Engineer: What surface does the binder cover on this target, a bacterial DUF3764 domain-containing protein?
The target sequence is: MTETTVLDFRLSNSFEEYRDHMNAPEQQAMFAQMGVSTFYIGVCKDDPTRATVMFQGPENVLHDVFINPETKPVVEASGHVYDGTVITRWLA
The starting binder is: MKKKKKIKEFIILFLIFHVIYEFIKEQGFDKKAVEPDIVQLVEQAPNLGPEELINKFIEVFKKKGVSKEKLKKLYKKMKKVVKKVLNN

Analyst: A mostly helical patch, where target M30, M34, V61, V65 and V74 offer hydrophobic surface, flanked by polar E26, Q33, D64 and E70. The binder's first helix makes most of the contact, helped by its second. All structures and outcomes here are computed predictions, not measurements.

Engineer: In binder helix 1, L13 rests on target M30 and Q33, and F14 on M30, F31, M34, V65 and V74. Is L13M with F14W predicted to improve on the start?

Analyst: No, a step backward. W14 hydrogen-bonds to target Q27 but leaves M34, and M13 loses Q33. Either mutation could be responsible.

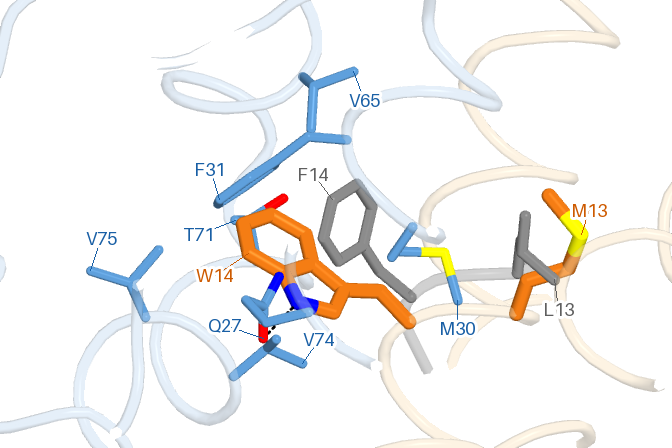
F14W and L13M near target Q27, M30 and F31, with old side chains gray, new ones orange and target residues blue. The close-ups each come from a single predicted structure, whose polar contacts are dashed; some don't hold up in repeat predictions, and the text doesn't count them.

Engineer: Binder I38, in helix 2, lies against target E26. How does I38Y affect the favourability of binding?

Analyst: It goes down in the prediction. Y38 still contacts only E26, and binder F17 loses that residue, perhaps crowded by the added ring.

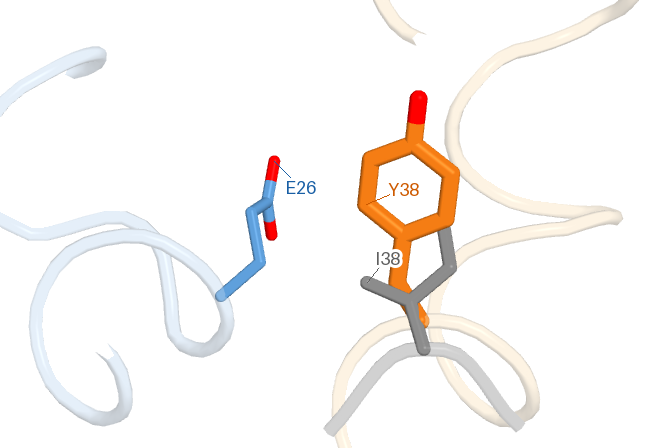
I38Y beside target E26.

Engineer: Binder K3, early in helix 1, has no steady contact. Does K3Y make a weaker or stronger partner?

Analyst: Stronger, the prediction says, so it becomes the running best. Y3 packs against target D64 and hydrogen-bonds to it and to the N60 backbone, probably anchoring this end of the helix.

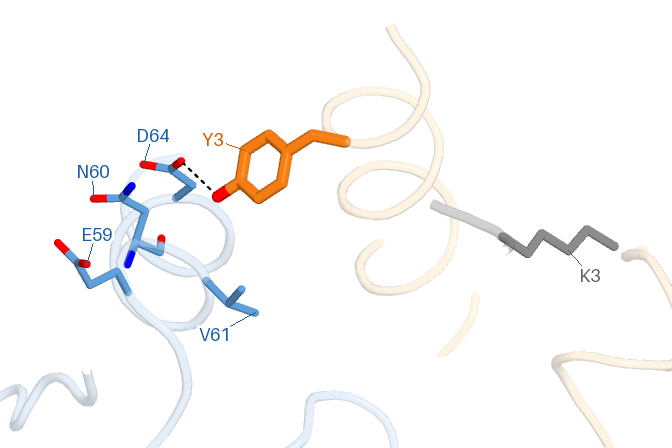
K3Y near target N60 and D64, with the old binder laid onto the new pose.

Engineer: Binder F17, in helix 1, contacts target E26 and M30, while terminal N88 grazes E70. Does F17L with N88Q bind more poorly?

Analyst: No, it is predicted to bind more strongly, and both carry forward. L17 keeps M30, and Q88 only brushes target N68 and E70. Leucine may fit more comfortably, but neither mutation is isolated.

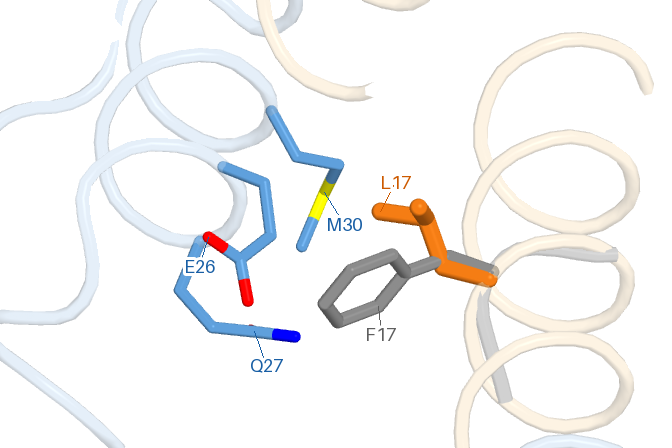
F17L near target E26, Q27 and M30.

Engineer: Binder Y3 bonds to target N60 and D64, and F14 now sits on M30, T71 and V74. Should Y3S with F14P bind worse?

Analyst: Yes, far worse in the model. S3 loses both hydrogen bonds, and P14 retains only M30. Proline, lacking a backbone NH, may also distort the helix.

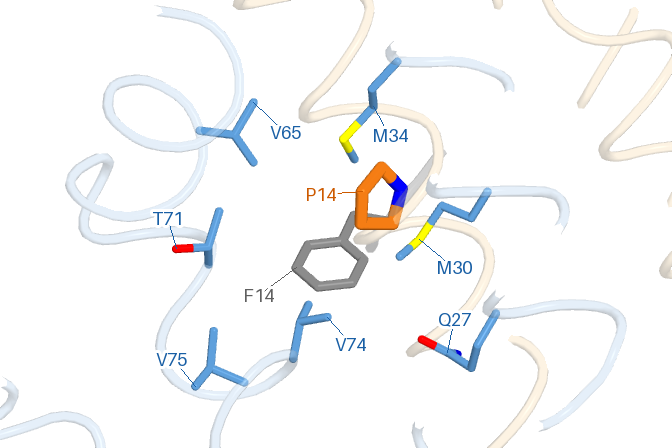
F14P near target M30, T71 and V74.

Engineer: Y3R replaces that same tyrosine, and V39R a helix 2 valine touching target P25 and E26. Is the pair an improvement?

Analyst: No, a large predicted regression. R3 merely grazes N60, and R39 keeps only P25. Neither forms a salt bridge with the nearby acids, so the added charge seems not to repay the lost contacts.

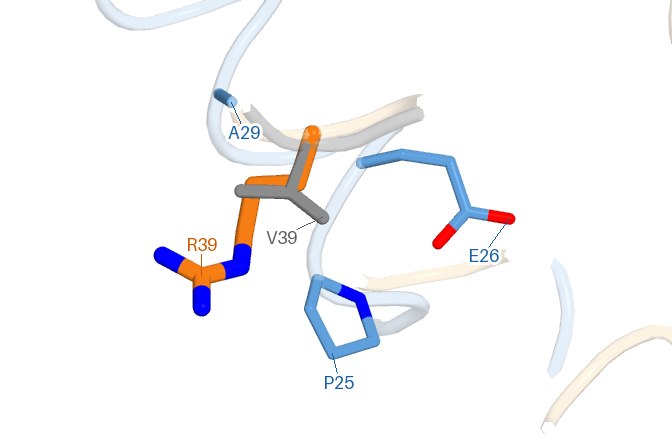
V39R near target P25, E26 and A29.

Engineer: Does F14W alone, changing the ring on target M30, T71 and V74, beat the running best?

Analyst: No, a predicted step backward. W14 adds target F31, V65 and V75, but binder F10 loses Q33 and V61, and I7 loses D64. The larger ring may shift its neighbours.

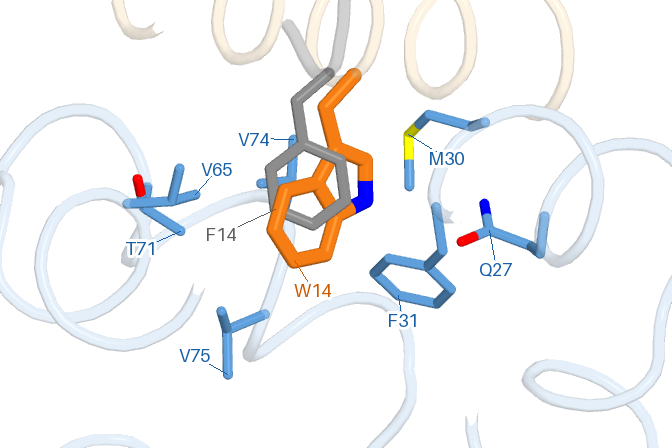
F14W among target M30, F31, V65 and V75.

Engineer: In helix 1, binder I7 covers target V61, D64 and V65, and L13 touches M30. What do I7P and L13I do to binding?

Analyst: Predicted favourability falls. I13 keeps M30, but P7 leaves both valines, and binder Y3 loses its hydrogen bonds. Proline plausibly unsettles that end of the helix.

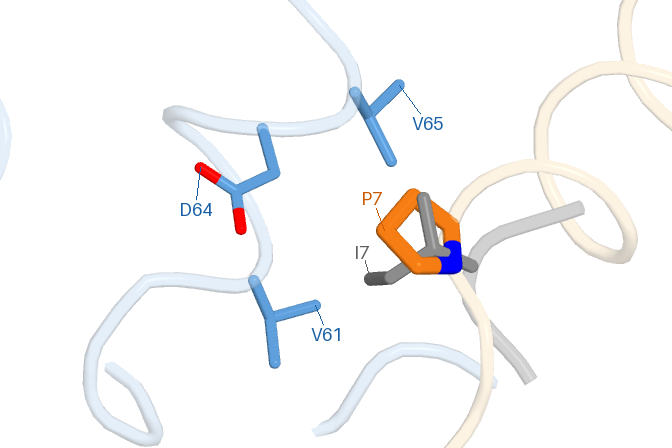
I7P near target V61, D64 and V65.

Engineer: With binder L13 on target M30, and F14 on M30, T71 and V74, is L13R with F14W weaker or stronger?

Analyst: Stronger, by prediction, and this is the new running best. R13 lies along M30 and hydrogen-bonds to target Q33, while W14 packs broadly and bonds to Q27. Since F14W alone fares worse, arginine makes the difference in this pairing, probably by combining a long aliphatic stem with a polar tip.

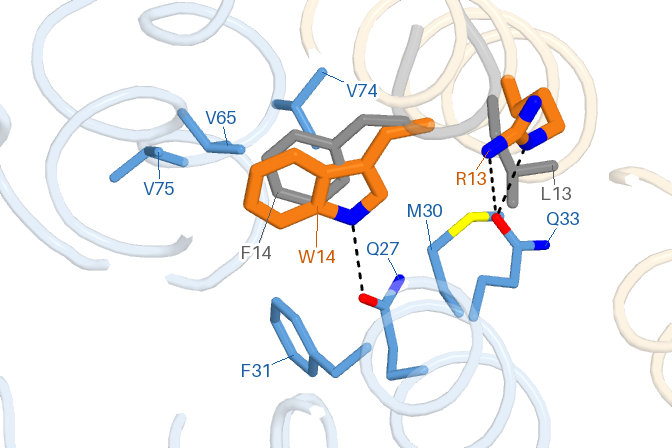
F14W and L13R near target Q27, M30 and Q33.

Engineer: Binder Y21, in helix 1, contacts target H21 and hydrogen-bonds to E26 and Q27. Is Y21K the poorer binder?

Analyst: No, predicted binding is comparable, so tyrosine stays. K21 forms a salt bridge with E26, which may offset the lost contacts.

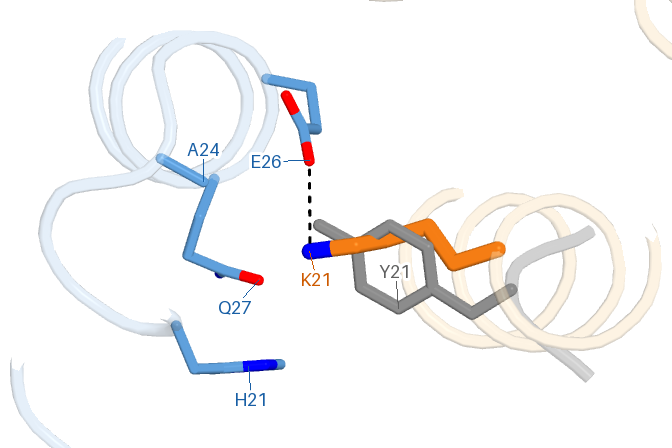
Y21K near target H21, E26 and Q27.

Engineer: In helix 1, binder K6 skims target M34, and F10 nestles against M30, F31, M34 and V65. Should K6I with F10R bind worse?

Analyst: Yes, worse in the prediction. I6 makes no steady contact, and R10 keeps only M34, hydrogen-bonding to its backbone. A charge probably suits this oily patch less than a ring does.

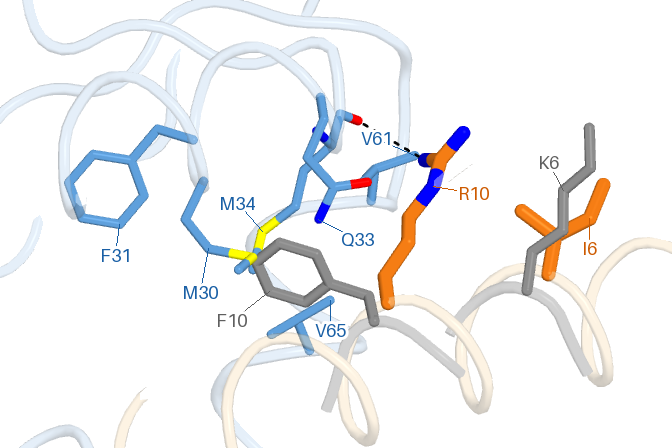
F10R and K6I near target M30, F31, M34 and V65.

Engineer: Y21N replaces the tyrosine on target H21, E26 and Q27, and V85H a helix 4 valine on E70. Is that an improvement?

Analyst: No, it is predicted to be neither better nor worse, and is not kept. N21 hardly reaches E26, while H85 hydrogen-bonds to E70 and binder K8 gains a salt bridge there. Either these compensate or Y21 contributes little.

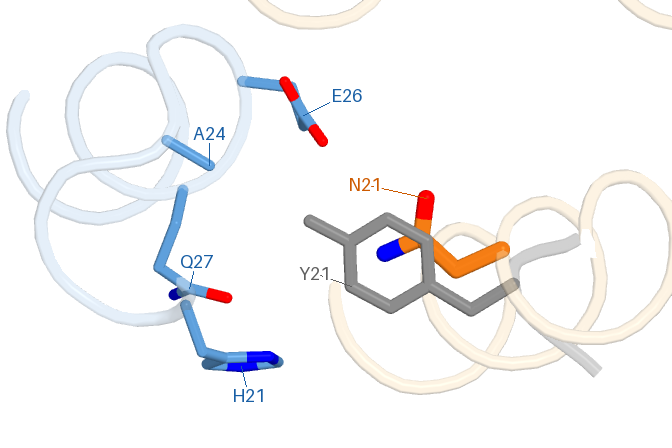
Y21N near target H21, E26 and Q27.

Engineer: Binder A45, in helix 2, grazes target Q33, and K84, in helix 4, grazes E70. Does A45I with K84L improve on the running best?

Analyst: No, a large predicted step backward. I45 presses against target M30 and Q33, while binder R13 loses Q33, suggesting competition for space. L84 also gives up a positive charge near E70.

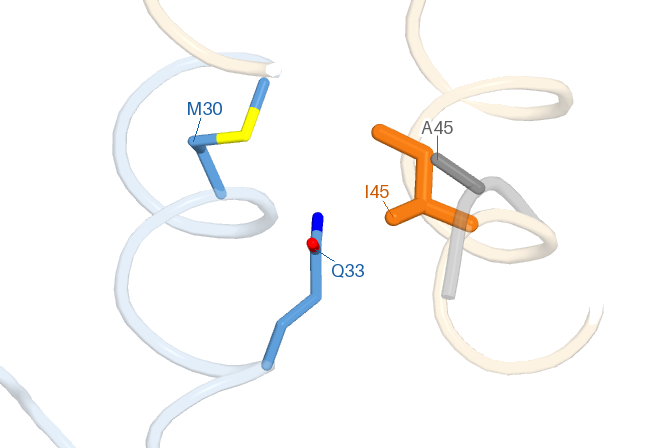
A45I near target M30 and Q33.

Engineer: In helix 1, binder L15 touches target V74, and L17 touches E26 and M30. How do L15D and L17Y affect favourability?

Analyst: It drops in the model. Y17 keeps both contacts and D15 keeps V74, but the aspartate sits near target E70. Repulsion is plausible, though the bulkier tyrosine may contribute.

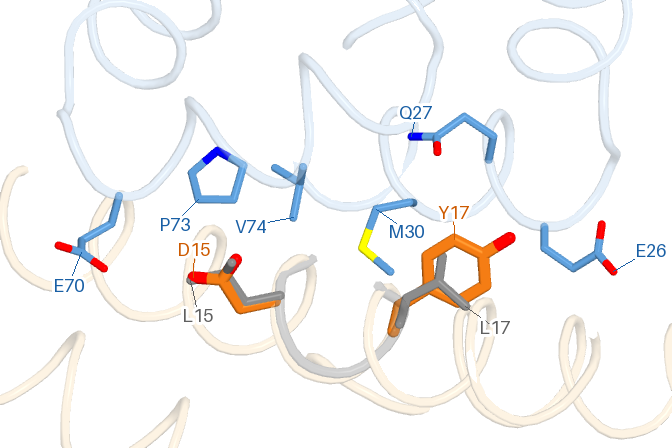
L17Y and L15D near target E26, M30, E70 and V74.

Engineer: Binder W14 bonds to target Q27 and spans M30, F31, V65, T71, V74 and V75. Is W14G weaker or stronger?

Analyst: Apparently neither, going by the prediction, so W14 stays. G14 only skims M30 and V74. The contacts do not explain why losing so much costs so little.

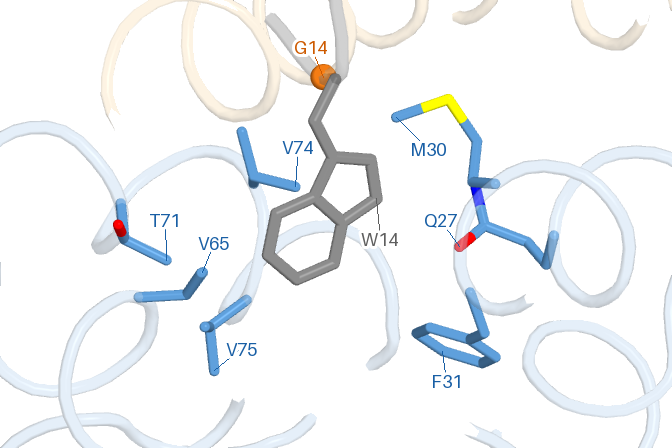
W14G near target Q27, M30, F31 and V74.

Engineer: Does L17T, replacing the leucine on target E26 and M30, bind more poorly?

Analyst: Yes, much more poorly by prediction. T17 keeps only M30, and binder Y21 loses target H21 and its bond to Q27. Threonine is shorter, more polar and less suited to helices, which may weaken local packing.

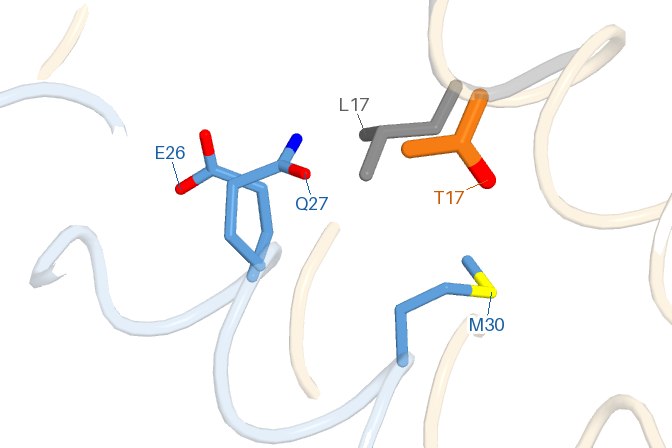
L17T near target E26, Q27 and M30.

Engineer: Which candidate is best overall?

Analyst: The one carrying K3Y, L13R, F14W, F17L and N88Q, predicted to bind far better than the start.
Its sequence is: MKYKKKIKEFIIRWLILHVIYEFIKEQGFDKKAVEPDIVQLVEQAPNLGPEELINKFIEVFKKKGVSKEKLKKLYKKMKKVVKKVLNQ

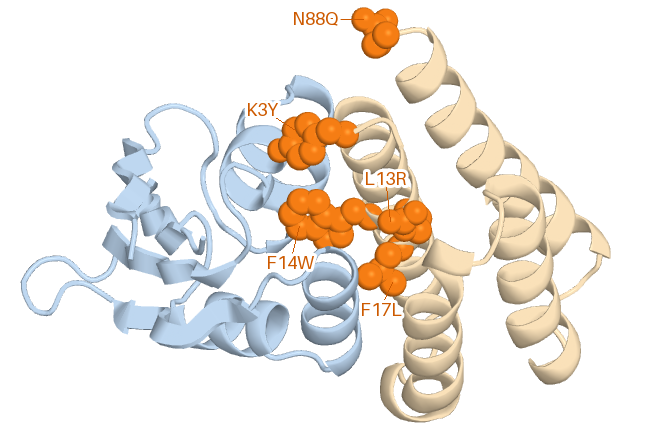
The final complex, with the target pale blue, the binder pale orange and the changed side chains as orange spheres.

Engineer: What does this target want from a binder?

Analyst: The predictions favor an intact first helix with a hydrophobic face and hydrogen-bonding edges. The clearest support is for binder Y3 at target N60 and D64, R13 at Q33 alongside W14, and leucine at 17 against E26 and M30. Binder I7 and F10 cover the patch around target V65 and seem best kept nonpolar, though they change only in paired mutations. Despite its many contacts, W14 can give way to glycine, and position 21 also tolerates change.

They disfavor threonine at binder 17 and tyrosine at 38. Paired mutations also caution against proline in helix 1, arginine at 3, 10 or 39, bulk at 45 and an acid near target E70.